Designing an antibody Fv against bacterial 4a-hydroxytetrahydrobiopterin dehydratase

The starting design is an antibody Fv that sits across strands and neighbouring loops of a bacterial 4a-hydroxytetrahydrobiopterin dehydratase. All structures here are predicted, and every binding outcome is computed from them rather than measured.

Target: MEVIPIEQLENYLADMKHWFIEGSSITKNYVFPNFKDAISFVNKIADLAEKENHHPDIKIFNYRNVTISLSTHSAGGVTEKDINFAKSVDSLY

Starting design: VH: QVQLKESGPGLVAPSQSLSITCTVSGFSRDFEEDHWVRQPPGKGLEWLGVILDDGETNYNSALMSRVSISKDNSKSQVFLKMKSLQTDDTAMYYCARYVITQEAGVLIIEYWGQGTSVTVSS VL: QAVVTQESALTTSPGETVTLTCRSSTGAVSIEHFPNWVQEKPDHLFTGLIGGISSRVPGVPARFSGSLIGDKAALTITGAQTEDEAIYFCALEDNIQWVFGGGTKLTVL

Folding the sequences together gives this model.
């Protein structure tokens, strides 16, 4: 899997609402009305991660916010695997 | 379309308490939380606190001993109470509604009331 | 407590592009701060413009856009108009505390 060059990555993100480049990752933050909804979303992502054998960084903070960060560690950056996973995460929301 | 309108006492004596009501009209399918913000004369905005959709509250840590926010969903009203007012509590007071969009989970300061003026003077 | 810093004043001309910035004393502004932009016009007329870095409030003209530039949140007005003369506030959330910047007075001459 090859790292997507920054120019191409920006083109991918043009169609992916609210995903932003942060360092060598792509990141999105989701706000929920309460803690249980945030946890429920995290559990759906966990199921997806096990199924795809691809695991994002997941942070719950301020009890109702979820940040999802994706990169392909073995490649040292964002690959098409990360892009496809990000689209699947958006579908779970 | 959501609209917010504040109603308050106008003039309050020092050391007394302030009560302001925000009346909310209209409907949105997004989740919402209600905030209070004030603007002292010639100064910027100061956040006072929030009441979340589930009734939980969080306050400006510098003011939390004096501020209380509550709501009555049956009347579509949100209440700000402040105690022990002093002259530097003179300000325009606003309710603002923050929206959590269902499509993207983005937090947006979308709706503002017209504000109500409160003067603290003897 | 975080301090949110904005330019105190900027001047532009109709048709020009101008960018306002928003920085935090606690570090780089990120998506976790939920950068929001709010416009104030006379008399104390506040309207939301942008939230979550780049999401426009419904009805806000497309000339308003939001982004992160380096360590700062940014509001860009592409093709400024005379009606854009106003005070612009940035708001950030950090540790369940909302902090507004001091506001930028934009003059359009």
């Amino acid at each position: 899997m090859e790292v997507i060059p920054i120019e191409q990555l920006e083109n991918y993100l043009a169609d992916m609402k609210h995903w932003f480049i942060e360092g060598s990752s792509i990141t999105k933050n989701y706000v929920f009305p309460n803690f249980k909804d945030a946890i429920s979303f995290v559990n759906k992502i966990a199921d997806l991660a096990e199924k795809e054998n691809h695991h994002p960084d997941i942070k719950i903070f301020n009890y109702r916010n979820v940040t999802i960060s994706l990169s392909t560690h073995s490649a040292g950056g964002v690959t098409e695997k990360d892009i496809n996973f990000a689209k699947s995460v958006d579908s779970l929301y | 379309q959501v609209q917010l309108k504040e109603s308050g006492p106008g003039l309050v004596a020092p050391s007394q308490s302030l009560s302001i009501t925000c009346t909310v009209s209209g409907f949105s399918r997004d989740f919402e939380e209600d905030h209070w913000v004030r603007q002292p004369p010639g100064k910027g905005l100061e956040w006072l606190g929030v009441i979340l959709d589930d009734g939980e509250t969080n306050y400006n840590s510098a003011l939390m001993s004096r501020v209380s926010i509550s709501k009555d969903n049956s009347k579509s009203q949100v209440f700000l109470k402040m105690k022990s007012l002093q002259t530097d509590d003179t300000a325009m007071y606003y309710c603002a509604r923050y929206v959590i969009t269902q499509e993207a989970g983005v937090l947006i300061i979308e709706y503002w009331g017209q504000g109500t003026s409160v003067t603290v003077s003897s | 407590q975080a301090v949110v810093t904005q330019e105190s004043a900027l001047t532009t001309s109709p048709g020009e592009t101008v960018t306002l910035t928003c920085r935090s004393s606690t570090g780089a502004v990120s998506i976790e701060h939920f950068p929001n932009w709010v416009q104030e016009k006379p008399d104390h007329l506040f309207t939301g413009l942008i939230g979550g870095i780049s999401s426009r409030v419904p009805g806000v003209p497309a000339r308003f856009s939001g982004s992160l530039i380096g360590d700062k949140a940014a509001l860009t007005i592409t093709g400024a108009q005379t009606e854009d003369e106003a005070i612009y506030f940035c708001a950030l959330e950090d540790n369940i505390q909302w902090v507004f910047g001091g506001g930028t007075k934009l003059t359009v001459l």

Numbering is sequential along each chain. Binder residues are marked VH or VL, and all others are the target's.

In CDR-H3, VH Ile100 rests on Val31, and VH Gly105 hydrogen-bonds to that residue's backbone. Salt bridges join VH Glu33 to Arg64 and VL Glu32 to Lys59. VH Phe31 covers Pro33, while VH Leu52 and VL Ile96 meet Tyr63. Each variant is built on and compared with the working design, the best so far.

1. What happens to predicted affinity with VH I100V, VH L107I and VL E93Q? It rises, and all three swaps carry forward. VH Val100 stays on Val31, VH Ile107 settles against it where leucine only grazed, and VL Gln93 removes a charge near Asn62. The backbone bond to Val31 passes from VH Gly105 to VH Gln102, which also contacts Pro33. CDR-H3 may sit better this way, though no single swap can be credited.

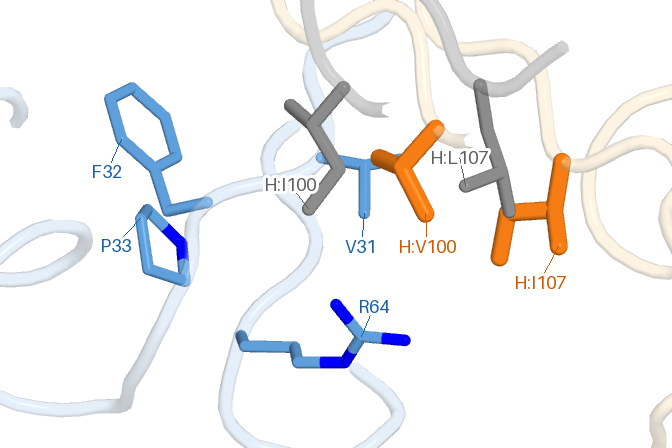
VH I100V and L107I, with old side chains gray and new ones orange, beside target Val31, Pro33 and Arg64 in blue. Dashes in these pictures mark polar contacts in a single prediction; some don't hold up in repeat predictions, and the text doesn't count them.

2. VH Q102M, E103L and G105F: keep or toss? Toss; predicted binding worsens sharply, and no reliable pose emerges. Leucine cannot replace the salt bridge from VH Glu103 to Lys28, and phenylalanine may crowd the spot where VH Gly105 bonded to Asn29's backbone.

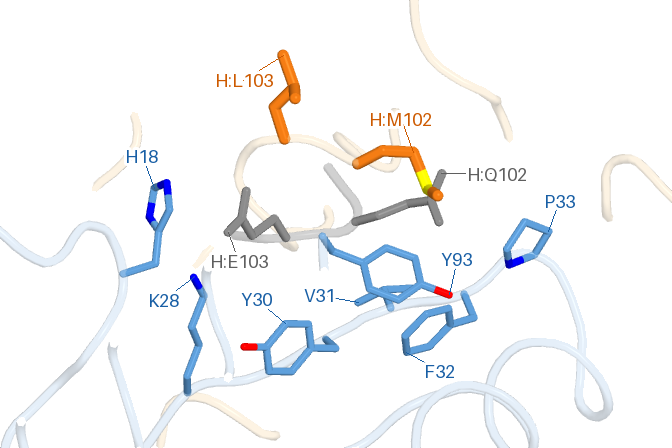
VH Q102M and E103L near target Lys28, Val31 and Tyr93.

3. Do VH E56D, VH N58H and VL F34Q improve binding, or are they a liability? They improve predicted binding and join the working design. VH His58 lies against Tyr63, where asparagine made a hydrogen bond, so ring packing may suit this tyrosine. VH Asp56 has no lasting contact, and VL Gln34 loosens the hold on Val31 and Asn65, so neither obviously explains the gain.

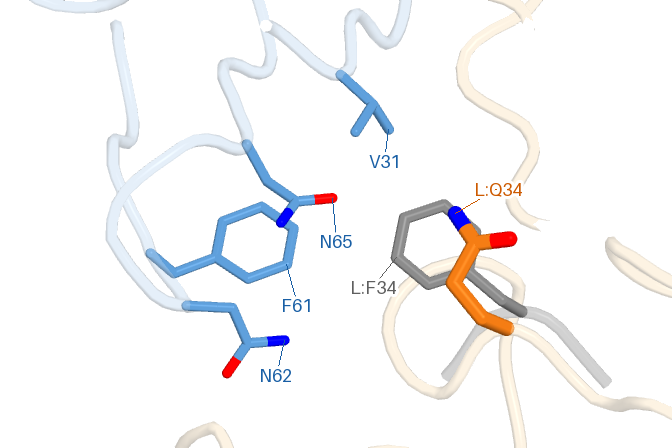
VL F34Q near target Val31 and Asn65.

4. Do VH Q102Y and VL I96S raise, lower or preserve binding? They lower it in the prediction. VH Tyr102 reaches Tyr30, Phe32 and Tyr93 but gives up the Val31 backbone bond, and VH Glu103 loses its bridge to Lys28. VL Ser96 retains the Asn62 bond and Tyr63 contact, making the disturbed CDR-H3 the likelier cause.

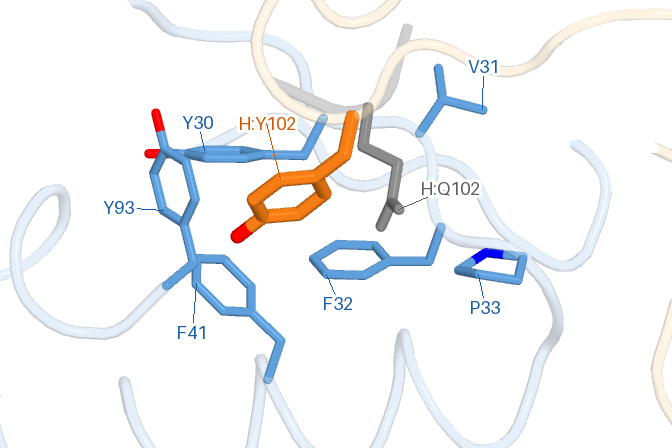
VH Q102Y among target Tyr30, Val31, Phe32 and Tyr93.

5. How does a variant with VH L52R, V100F and G105V compare with the working design? Its predicted affinity falls far short, and its placement is uncertain. Arginine brings charge to a hydrophobic contact with Tyr63, while the other swaps add bulk near Val31, where room may be scarce.

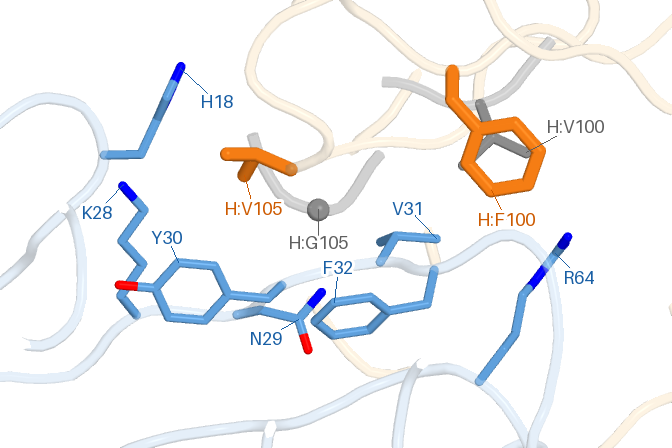
VH G105V and V100F near target Asn29, Tyr30 and Val31.

6. Would you expect VH E33W and D54N to help the binder engage? No, they should hinder it severely, and the model finds no convincing fit. VH Asp54 only brushed Asn34, so the stronger suspect is the bulky, uncharged tryptophan replacing the salt bridge to Arg64.

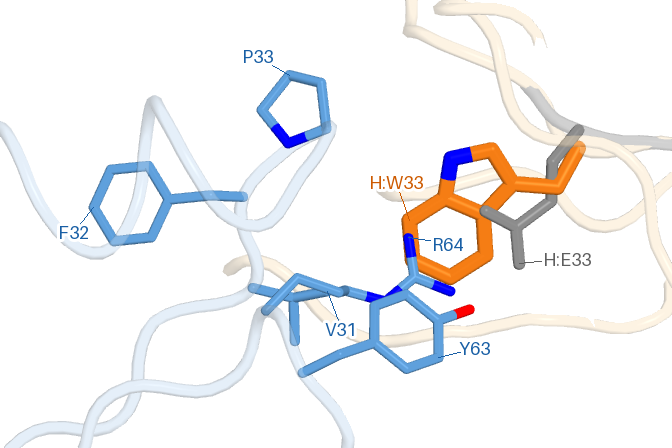
VH E33W, laid onto the earlier design's pose, near target Tyr63 and Arg64.

7. What happens to affinity when VH F31Y and VL I31T are introduced? It is predicted to rise, and both swaps are kept. VH Tyr31 holds a ring against Pro33 but loses Phe32, and VL Thr31 skims Asn29 as isoleucine did. These contacts explain little, though a new salt bridge from VH Glu103 to Lys17 may contribute.

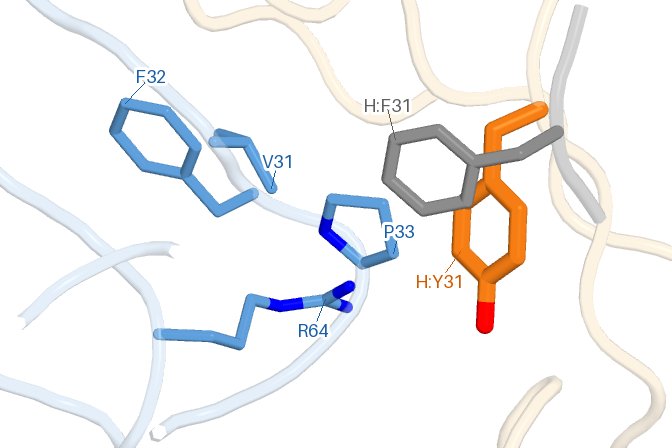
VH F31Y beside target Phe32 and Pro33.

8. VH Y31D and G105L: keep or toss, binding-wise? Toss; modelled binding worsens. Aspartate gives up most of the Pro33 contact. VH Leu105 gains His18, Lys28, Tyr30 and Tyr93, but the backbone bonds to Asn29 and Val31 both disappear. The extra packing apparently cannot repay these losses.

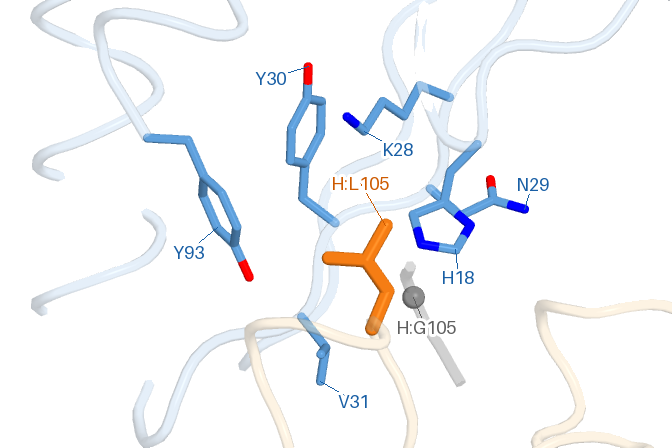
VH G105L among target His18, Lys28, Tyr30 and Tyr93.

9. Are VH Q102K, VL S30T and VL Q93E an improvement or a liability? They are a large predicted liability. VH Lys102 abandons Val31 and Pro33, and VH Glu103 loses its Lys28 bridge. VL Glu93 slackens the Asn62 contact, while VL Thr30 hardly reaches Glu22. A charged side chain may fit poorly on the nonpolar patch that VH Gln102 covered.

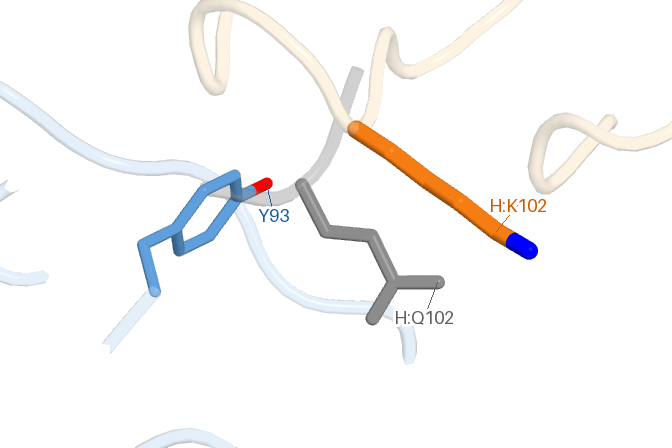
VH Q102K near target Tyr93, with the old binder laid onto the new pose.

10. Is binding raised, lowered or preserved by VH E33I, A104I and G105I? Computed binding drops steeply, leaving no trustworthy pose. Isoleucine cannot bridge to Arg64, and branched side chains may not fit where VH Ala104 met His18 and VH Gly105 bonded to Asn29.

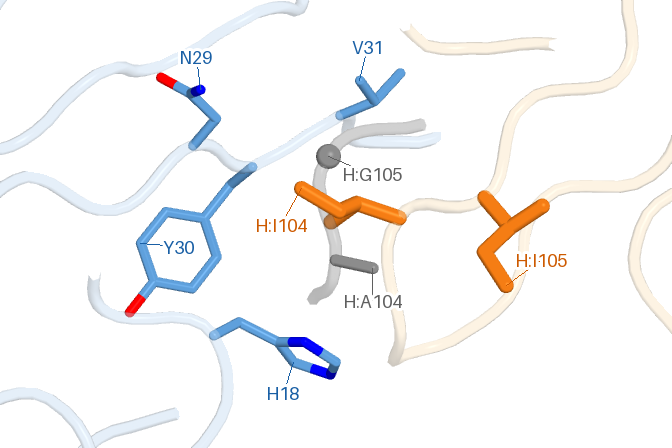
VH G105I and A104I, laid onto the earlier design's pose, near target His18 and Asn29.

11. How do VH Q102F, VH A104L and VL N95S measure up to the working design? They fall short in predicted affinity. VH Phe102 keeps the Val31 backbone bond but shifts its packing to Tyr30, Phe32 and Tyr93. VH Leu104 still meets His18, and VL Ser95 stays marginal at Asn62. VH Gly105 loses its bond to Asn29, suggesting that added bulk displaces the loop.

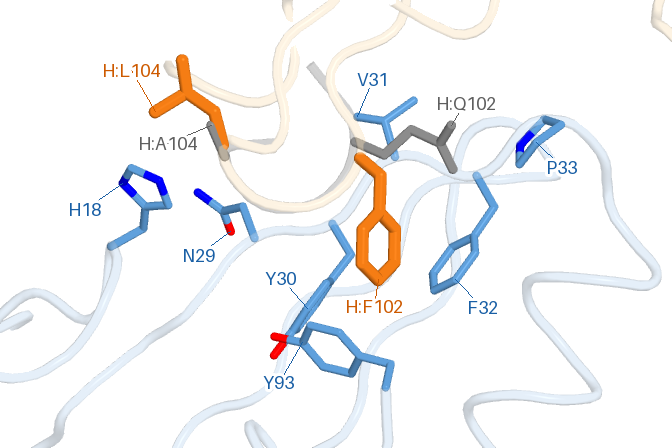
VH Q102F and A104L near target His18, Tyr30, Phe32 and Tyr93.

12. Should VH Y31F, D53S and V100I help engagement? No, they are predicted to hinder it greatly. VH Phe31 and VH Ile100 still cover Pro33 and Val31, and VH Ser53 remains peripheral. However, VH Gln102 lets go of Val31 and Pro33, and the backbone bond returns to VH Gly105. The starting design shares this arrangement and VH Ile100, hinting that one methyl group influences the loop's seating.

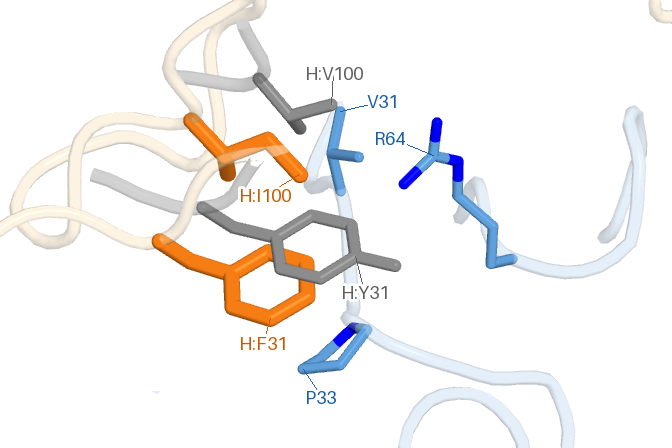
VH V100I and Y31F beside target Val31 and Pro33.

13. What becomes of affinity with VH D53Y and D54W? The prediction falls a long way, with no dependable placement. Two small acidic residues near Pro33 and Asn34 become large aromatics, which may crowd that target loop or distort CDR-H2.

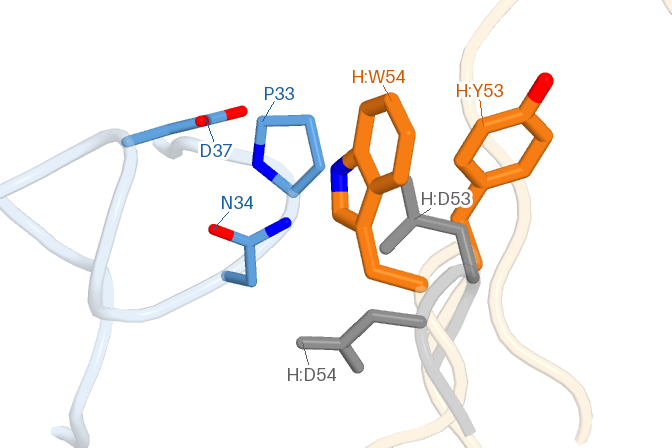
VH D54W and D53Y, laid onto the earlier design's pose, near target Pro33, Asn34 and Asp37.

14. VH D54Y and Q102L: keep or toss? Toss; predicted binding is far worse. VH Tyr54 still meets Asn34, and VH Leu102 keeps glutamine's contacts while adding Phe32, so the local contacts do not explain it. The cost may lie elsewhere, as VH Glu103 loses packing against Lys28 and Tyr30, and VL Gln93 against Asn62.

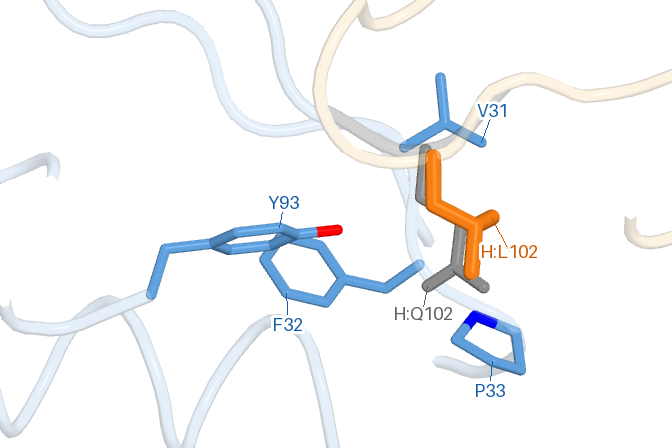
VH Q102L beside target Val31, Phe32 and Pro33.

15. Do VH T101K and VL I96S improve binding, or are they a liability? They improve predicted binding and are kept. Neither side chain at VH 101 holds a lasting contact, and VL Ser96 preserves isoleucine's backbone bond to Asn62 and contact with Tyr63, so the contacts leave the gain unexplained. The result does add to the suspicion that VH Q102Y caused the loss in variant 4.

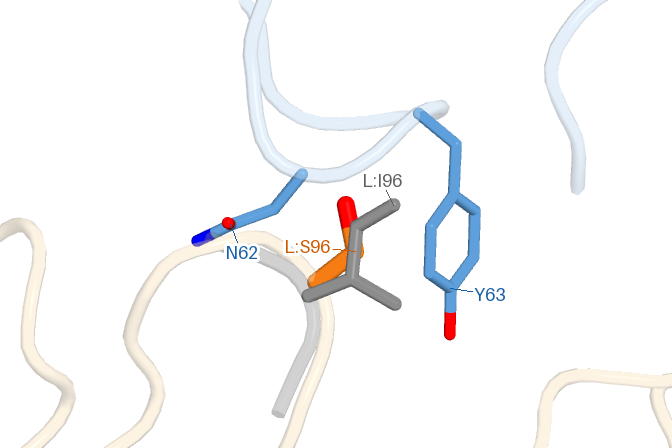
VL I96S beside target Asn62 and Tyr63.

Variant 15 is the best overall, with a confidently modelled interface and far better predicted binding than the start. It carries VH F31Y, E56D, N58H, I100V, T101K and L107I, with VL I31T, F34Q, E93Q and I96S.

Final design: VH: QVQLKESGPGLVAPSQSLSITCTVSGFSRDYEEDHWVRQPPGKGLEWLGVILDDGDTHYNSALMSRVSISKDNSKSQVFLKMKSLQTDDTAMYYCARYVVKQEAGVIIIEYWGQGTSVTVSS VL: QAVVTQESALTTSPGETVTLTCRSSTGAVSTEHQPNWVQEKPDHLFTGLIGGISSRVPGVPARFSGSLIGDKAALTITGAQTEDEAIYFCALQDNSQWVFGGGTKLTVL

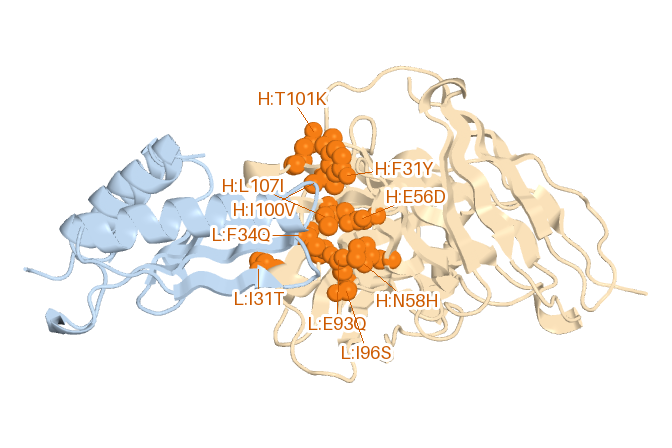
The final complex, with the target pale blue, the binder pale orange and side chains that differ from the start as orange spheres.

The predictions favor a CDR-H3 that lies along the target's strand, with backbone bonds from VH Gln102 to Val31 and VH Gly105 to Asn29. Modest hydrophobic side chains, VH Val100 and VH Ile107, cover Val31, and the small VH Ala104 meets His18. Glutamates at VH 33, VH 103 and VL 32 pair with Arg64, Lys28 and Lys59. An aromatic ring at VH 31 suits Pro33, while VH Leu52, VH His58, VL Gln93 and VL Ser96 surround Asn62 and Tyr63.

The predictions disfavor replacing VH Gln102, enlarging VH Gly105 or VH Val100, removing the charge of VH Glu33, and putting large aromatics at VH 53 or VH 54. Those swaps always come with others, so individual blame remains an inference, but preserving the loop's seating and salt bridges appears to matter more than adding bulk.